Researcher: The target is the acyl carrier protein from Nocardia, possibly one domain of it: MVAPEEPDGVDDKNSARLRSITAEVLEVDPADIDMGAHFYDDLGASSLEKAEILGRIEREFAVRLTDGSVENLDSLDDALVVVGTAGGAGE

The starting design is an 88-residue minibinder: SELLARSLEAKIRIFREIATDEPDLSPRLSGPAEERLRELERVFRAGAPDAVIERAFDRFMEALTELAKVHREERREARRTGRKPGNQ

In silico complex, binder last:
Amino acid sequence: MVAPEEPDGVDDKNSARLRSITAEVLEVDPADIDMGAHFYDDLGASSLEKAEILGRIEREFAVRLTDGSVENLDSLDDALVVVGTAGGAGE
Amino acid sequence: SELLARSLEAKIRIFREIATDEPDLSPRLSGPAEERLRELERVFRAGAPDAVIERAFDRFMEALTELAKVHREERREARRTGRKPGNQ
């Protein structure tokens, strides 16, 4: 199902926040970040830059990432799933 | 708790990947983050209250963020001057 108009914006808000965090760390325009982009392979992040992005995500979304979620967190779409699950619990 | 244990393992994994990927990071730069990780491990294993453990998480993430900023600036400087990261 795709809503014919703009869907209500929890995913859109989270997507914008994730792109903003990532763009700030990597010093690129957030408009240039595709949510399907992989941190290492597509965005060229170092492991240290990815770690900074993840730490900002924890703070911005008031979550603690686990070893299971970090291991499988390769793209912004992966991050969106993680924060969407946790975001319902306590932003 | 179980969530805090999994999050601790996440932080250990992250720091080990950084050490593997950036083997020429100066101990002067990486040392503070490493010490905060050791402190986080220590308070967790001692059974400290959750609030103490959460503060230790925050201190580790702050140190890691500072390390990332300094490292990024050093890499940017190295490209501009043709010098290795960590050079004065």
């Amino acid at each position: 199902m795709v809503a014919p108009e703009e869907p209500d914006g929890v995913d859109d808000k989270n997507s914008a926040r994730l792109r903003s965090i990532t763009a700030e760390v990597l010093e690129v325009d957030p408009a240039d970040i595709d949510m399907g982009a992989h941190f290492y392979d597509d965005l060229g992040a170092s492991s240290l830059e990815k770690a900074e992005i993840l730490g900002r995500i924890e703070r911005e979304f008031a979550v603690r990432l686990t070893d299971g979620s970090v291991e499988n967190l390769d793209s912004l779409d992966d991050a969106l799933v993680v924060v969407g699950t946790a975001g319902g619990a306590g932003e | 708790s179980e969530l805090l244990a999994r999050s601790l393992e996440a932080k250990i994994r992250i720091f080990r990947e950084i050490a593997t990927d950036e083997p020429d990071l100066s101990p002067r730069l990486s040392g503070p983050a490493e010490e905060r990780l050791r402190e986080l491990e220590r308070v967790f294993r001692a059974g400290a209250p959750d609030a103490v453990i959460e503060r230790a998480f925050d201190r580790f993430m702050e140190a890691l963020t500072e390390l990332a900023k300094v490292h990024r600036e050093e890499r940017r400087e190295a490209r501009r001057t043709g010098r290795k990261p960590g050079n004065q």

Where do they meet?

Modeller: All the structures and binding outcomes here are computed, not measured. The binder's first helix lies along target residues S47, A51 and the stretch from L65 to E71. Its third helix covers target L48 and E52, with salt bridges to target R64 and E27, both in loops. Each variant is compared with the best design so far.

Researcher: What does R6Y do in the first helix?

Modeller: It is predicted to diminish binding. Binder R6 rests against target T66 and shares a backbone hydrogen bond with target D67. The tyrosine lies against target R64 instead, and that bond disappears, as does the one from binder S7 to the target's L65 backbone. New polar contacts elsewhere apparently fail to compensate, so R6 stays.

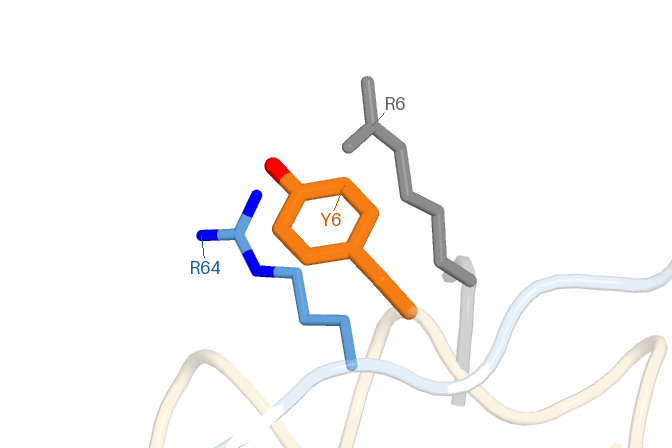
R6Y near target R64, with the old binder laid onto the new pose, the old side chain gray, the new one orange and the target residue blue. Each close-up shows one of several predicted models, with close polar atoms joined by dashes; the description keeps to bonds found in a majority of the models.

Researcher: And E9R, a turn further along?

Modeller: Predicted affinity is about the same. Binder E9 touches target D67, and arginine keeps that contact while adding a salt bridge. The charges are better matched, but that brings no clear benefit here, and the starting design remains the best so far.

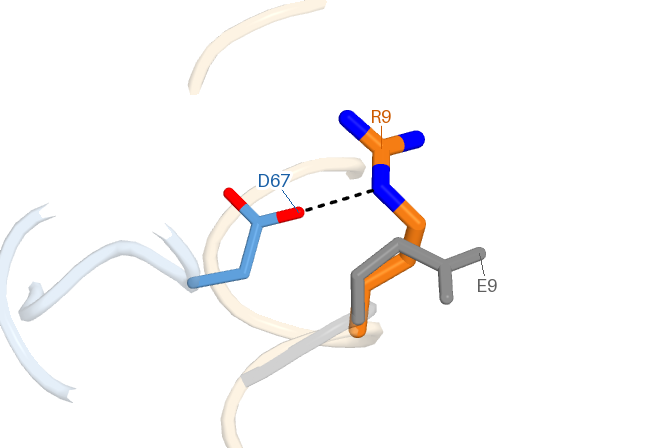
E9R beside target D67.

Researcher: What about E9R+F57L, which also changes the third helix?

Modeller: Together they are expected to enhance affinity. Binder R9 again pairs with target D67, and the smaller L57 takes over the phenylalanine's contact with target R64. Binder R13 and I14 gain contacts with target V70 and L54, respectively, though binder E54 loses its bridge to target R64. Since E9R alone changes little, F57L seems to make the difference, perhaps by letting the helices settle differently. Whether it needs R9 is unknown. Both mutations carry forward.

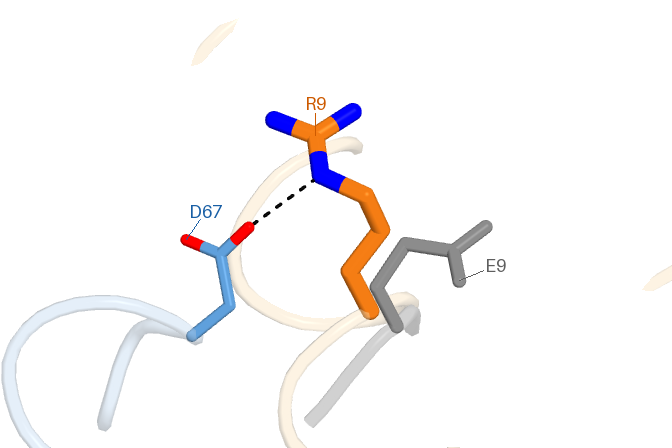
The E9R mutation of E9R+F57L, with target D67.

Researcher: How does T65D fare in the third helix?

Modeller: It is predicted to diminish binding sharply. Binder T65 sits against target E52, and aspartate replaces that neutral contact with a negative charge close to another. Repulsion between the two carboxylates is the likely cause, and threonine is kept.

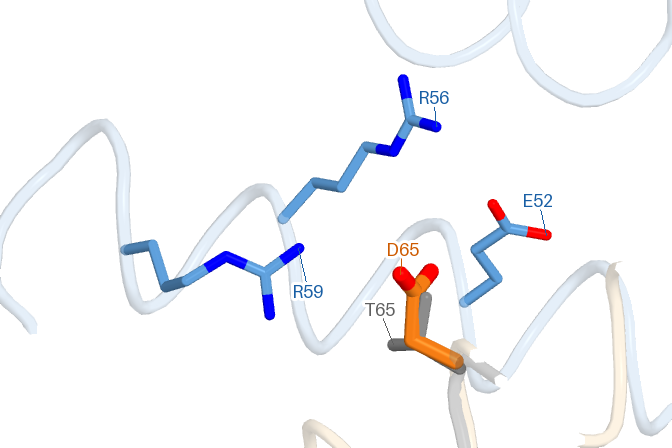
T65D with target E52, R56 and R59.

Researcher: What happens with R9N?

Modeller: Predicted binding hardly moves. Asparagine still touches target D67, with a hydrogen bond in place of the arginine's salt bridge. That fits the earlier suggestion that charge at binder position 9 matters little by itself. R9 stays.

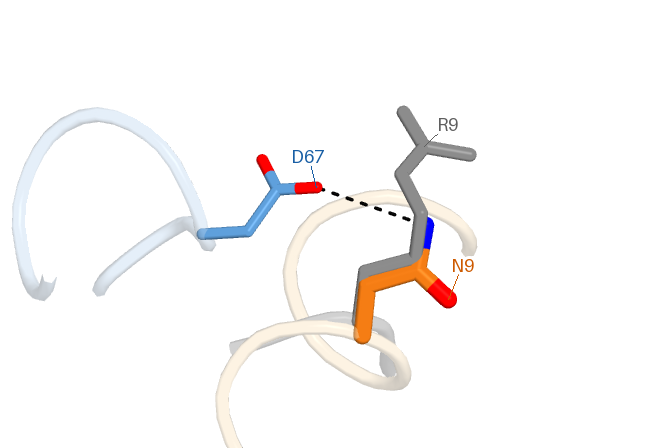
R9N next to target D67.

Researcher: And I14N, in the first helix?

Modeller: This mutation is expected to reduce affinity. Binder I14 nestles against target A51 and L54, whereas asparagine touches target V70 instead. Target D67 also loses its backbone bond with binder R6 and its bridge with binder R9. A polar amide is probably a poor cover for this nonpolar patch, and isoleucine is retained.

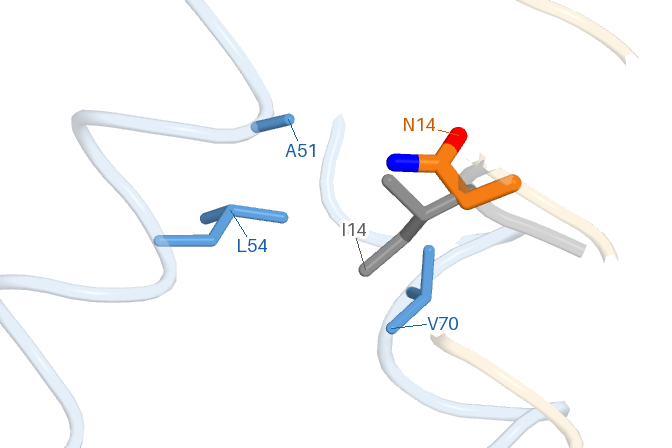
I14N with target A51, L54 and V70.

Researcher: What does S7W do, earlier in that helix?

Modeller: It is expected to reduce affinity greatly. Binder S7 hydrogen-bonds to the backbone of target L65. Tryptophan trades that for a bond to target E58 and contact with target R64, while binder I14 loses target L54 and binder D21 loses its bond to the target's S47 backbone. Such distant losses suggest that the bulky ring displaces the helix. The variant is set aside.

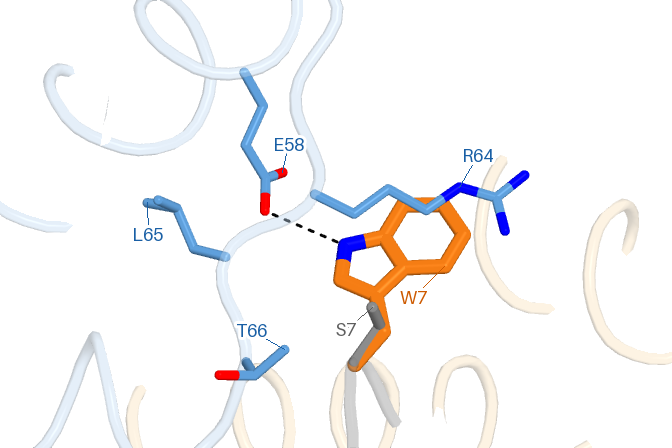
S7W among target E58, R64, L65 and T66.

Researcher: And S7A at the same position?

Modeller: Alanine is predicted to boost binding. It also gives up the bond to target L65 and touches target R64, but with only a methyl group. Binder E54 regains its bridge to target R64, and binder L25, in the second helix, reaches target L48, although binder A10 and R13 lose target V70. A compact nonpolar side chain seems worth more here than the serine's hydrogen bond. S7A joins the best design so far.

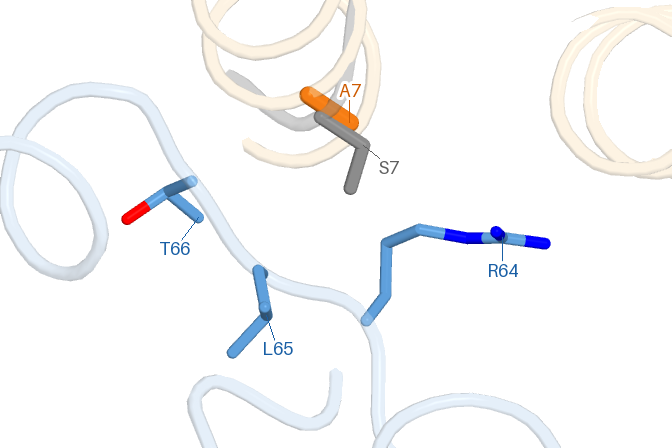
S7A with target R64, L65 and T66.

Researcher: What about R76P, late in the third helix?

Modeller: Expected affinity is essentially unchanged. Binder R76 forms a salt bridge with target E27, while proline makes no lasting target contact. Proline also tends to disrupt helices, so this part of the binder appears forgiving. The mutation is not carried forward.

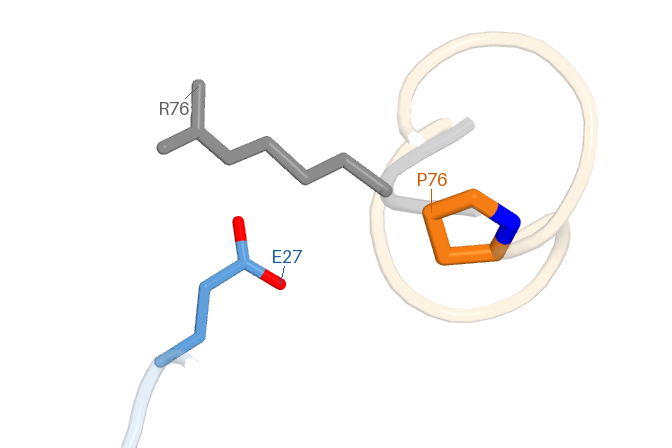
R76P and target E27.

Researcher: How does D21R fare, at the end of the first helix?

Modeller: The charge reversal is predicted to boost binding. Binder D21 touches target S47, and the longer arginine lies against both S47 and target Y40. Binder E22 gains a hydrogen bond to the target's S47 backbone, and binder A10 and R13 recover target V70. Arginine's flat, charged tip often sits well against aromatic rings, so reaching the tyrosine plausibly helps. D21R is kept alongside E9R, F57L and S7A.

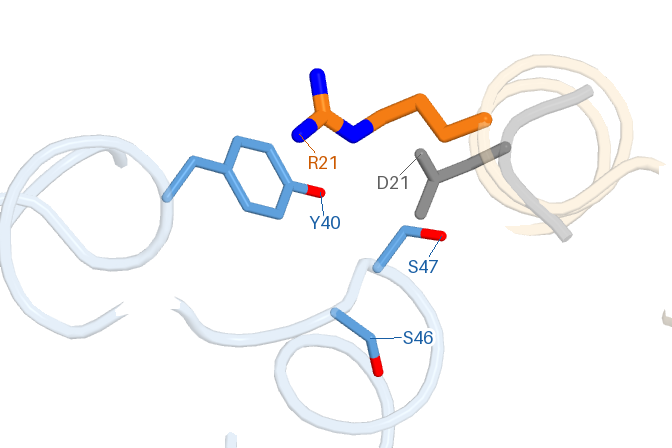
D21R with target Y40, S46 and S47.

Researcher: What does R76Y do to that design?

Modeller: It leaves predicted binding about level. Tyrosine gives up the bridge to target E27 without finding a stable partner, and binder H71 loses contact with target L48. As with proline, the bridge looks dispensable, perhaps because binder R79 also pairs with that glutamate. R76 stays.

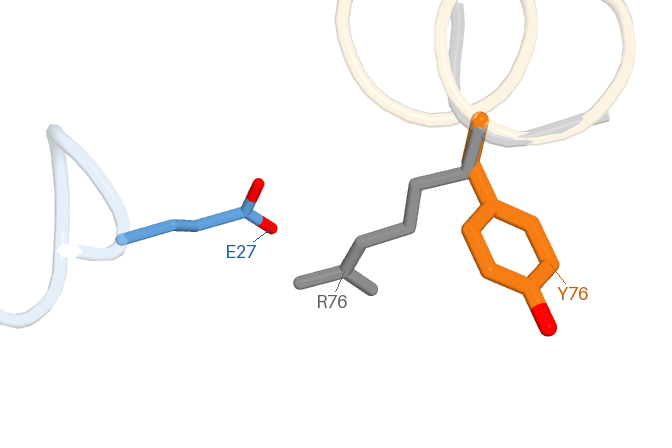
R76Y and target E27.

Researcher: And R79K, a turn beyond it?

Modeller: No real change in affinity is expected. Lysine keeps the positive charge but does not sustain the arginine's bridge to target E27, and binder I14 slips off target V70. Binder R76 is still available to the glutamate, which may explain the tolerance. The design keeps R79.

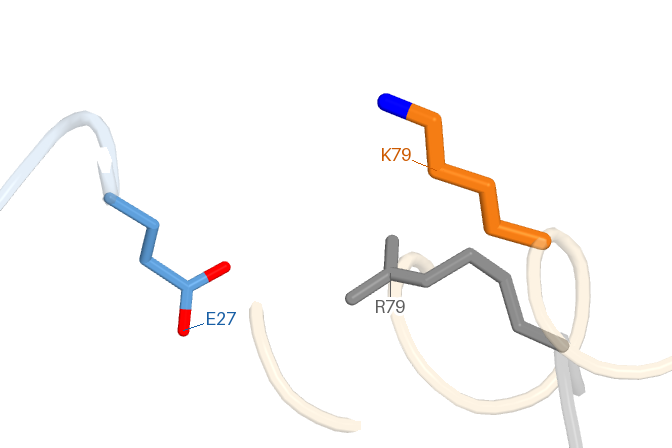
R79K and target E27.

Researcher: What about A7S+L67M, in the first and third helices?

Modeller: The pair is predicted to diminish binding. Serine still touches target R64, and methionine, like leucine, touches target L48. Despite some new contacts elsewhere, binder E22 loses its hydrogen bonds to target S47, and binder L25 leaves target L48. A7S undoes an earlier gain, but this variant cannot apportion the loss between the mutations. Neither is kept.

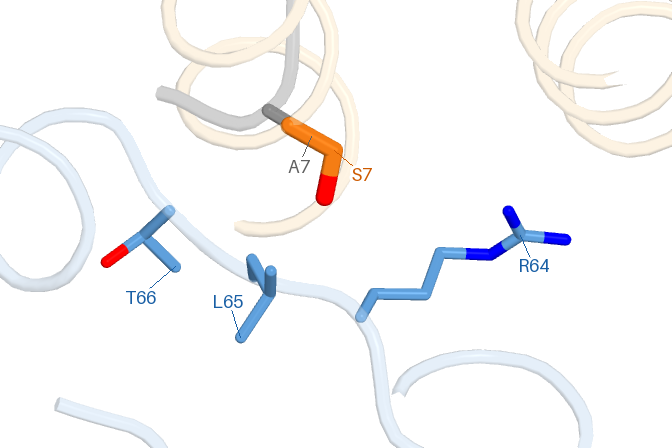
The A7S mutation of A7S+L67M, with target R64, L65 and T66.

Researcher: How does R76K compare?

Modeller: Modelled binding stays much the same. Lysine preserves the salt bridge to target E27. Binder position 76 thus gives similar results with or without that bridge, and the best design so far is unchanged.

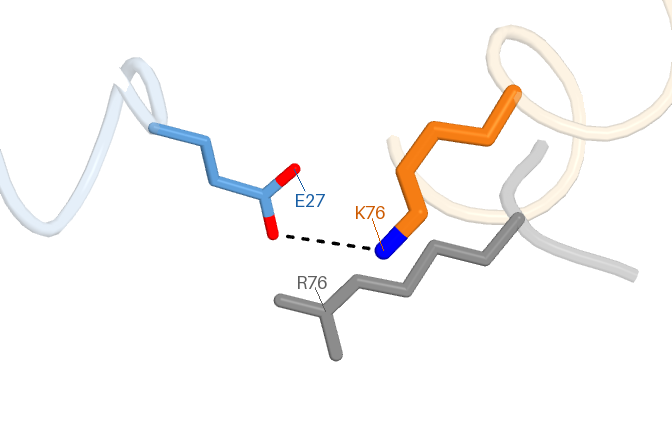
R76K beside target E27.

Researcher: And A7S+R13I, both in the first helix?

Modeller: Affinity is expected to hold roughly steady. Where alanine rests on target R64, serine only grazes target R64, L65 and T66. Isoleucine keeps the arginine's contacts with target V70 and E71 and adds target D67. Since alanine outranks serine in the single comparison, R13I might be offsetting a cost, but no variant has it alone. Binder A7 and R13 remain.

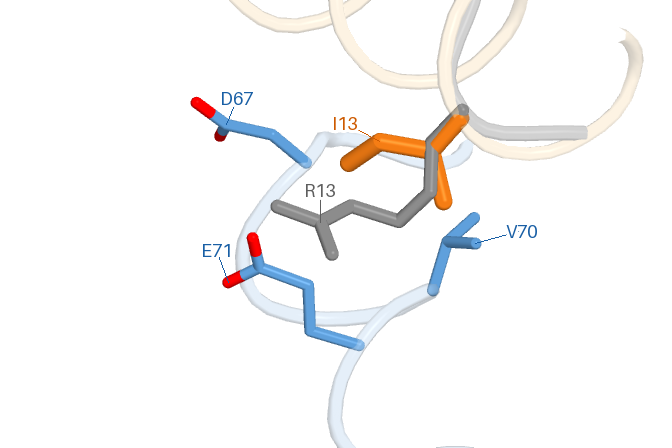
The R13I mutation of A7S+R13I, with target D67, V70 and E71.

Researcher: What happens with L3E+L67M?

Modeller: This combination is expected to reduce affinity. Binder L3, early in the first helix, only brushes target T66, and glutamate has no persistent contact. Methionine keeps the contact with target L48, but binder E22 again loses its bonds to target S47. That loss in both L67M variants casts suspicion on the methionine, although its effect is never isolated. Both leucines stay.

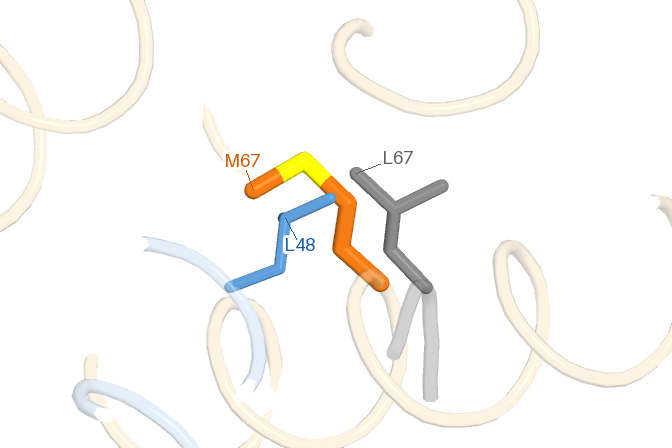
The L67M mutation of L3E+L67M, with target L48.

Researcher: And I18G, in the first helix?

Modeller: Glycine there is predicted to diminish binding severely. Binder I18 fits against target S47 and L48, whereas glycine scarcely reaches S47. Removing the side chain probably leaves a gap over the target's leucine, and glycine's flexibility may also loosen the helix. I18 is retained.

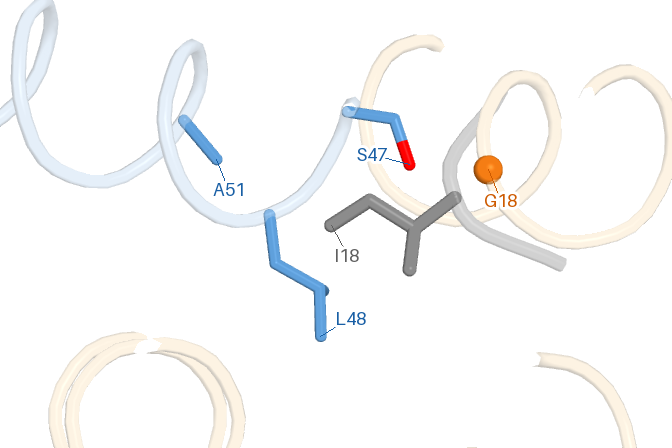
I18G with target S47, L48 and A51.

Researcher: Which design is best overall?

Modeller: It is the starting design with S7A+E9R+D21R+F57L: SELLARALRAKIRIFREIATREPDLSPRLSGPAEERLRELERVFRAGAPDAVIERALDRFMEALTELAKVHREERREARRTGRKPGNQ

Together these mutations are expected to enhance affinity greatly over the start, and the interface is predicted with confidence.

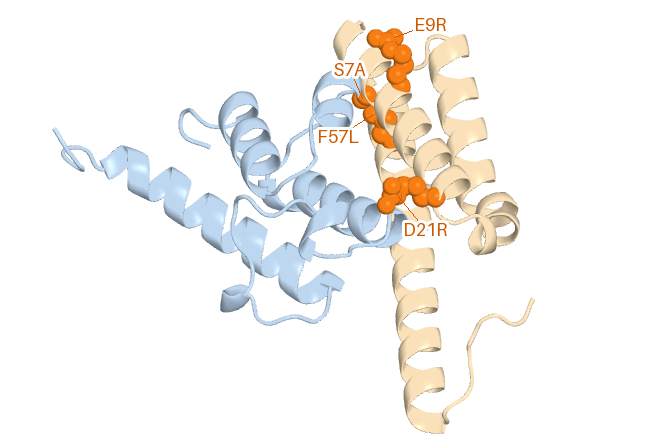
The whole final complex, with the target pale blue, the binder pale orange and the side chains that differ from the start as orange spheres.

Researcher: So what does this target want from a binder?

Modeller: The predictions favor a hydrophobic core on the binder's first helix, with I14 against target L54 and V70, and I18 against target S47 and L48. On one side, they favor binder R6 with its backbone bond to target D67, and a small alanine at binder position 7. Nearby, leucine at binder position 57 is preferred to phenylalanine against target R64, at least alongside R9. On the other side, they favor arginine at binder position 21, reaching target Y40. Neutral threonine at binder position 65 suits target E52, and leucine is the safer choice at binder position 67. The individual salt bridges from binder positions 9, 76 and 79 appear optional.

The changes to avoid in the binder, according to the predictions, are tyrosine at 6, a bulky ring at 7, a polar amide at 14, removal of the side chain at 18, and a negative charge at 65.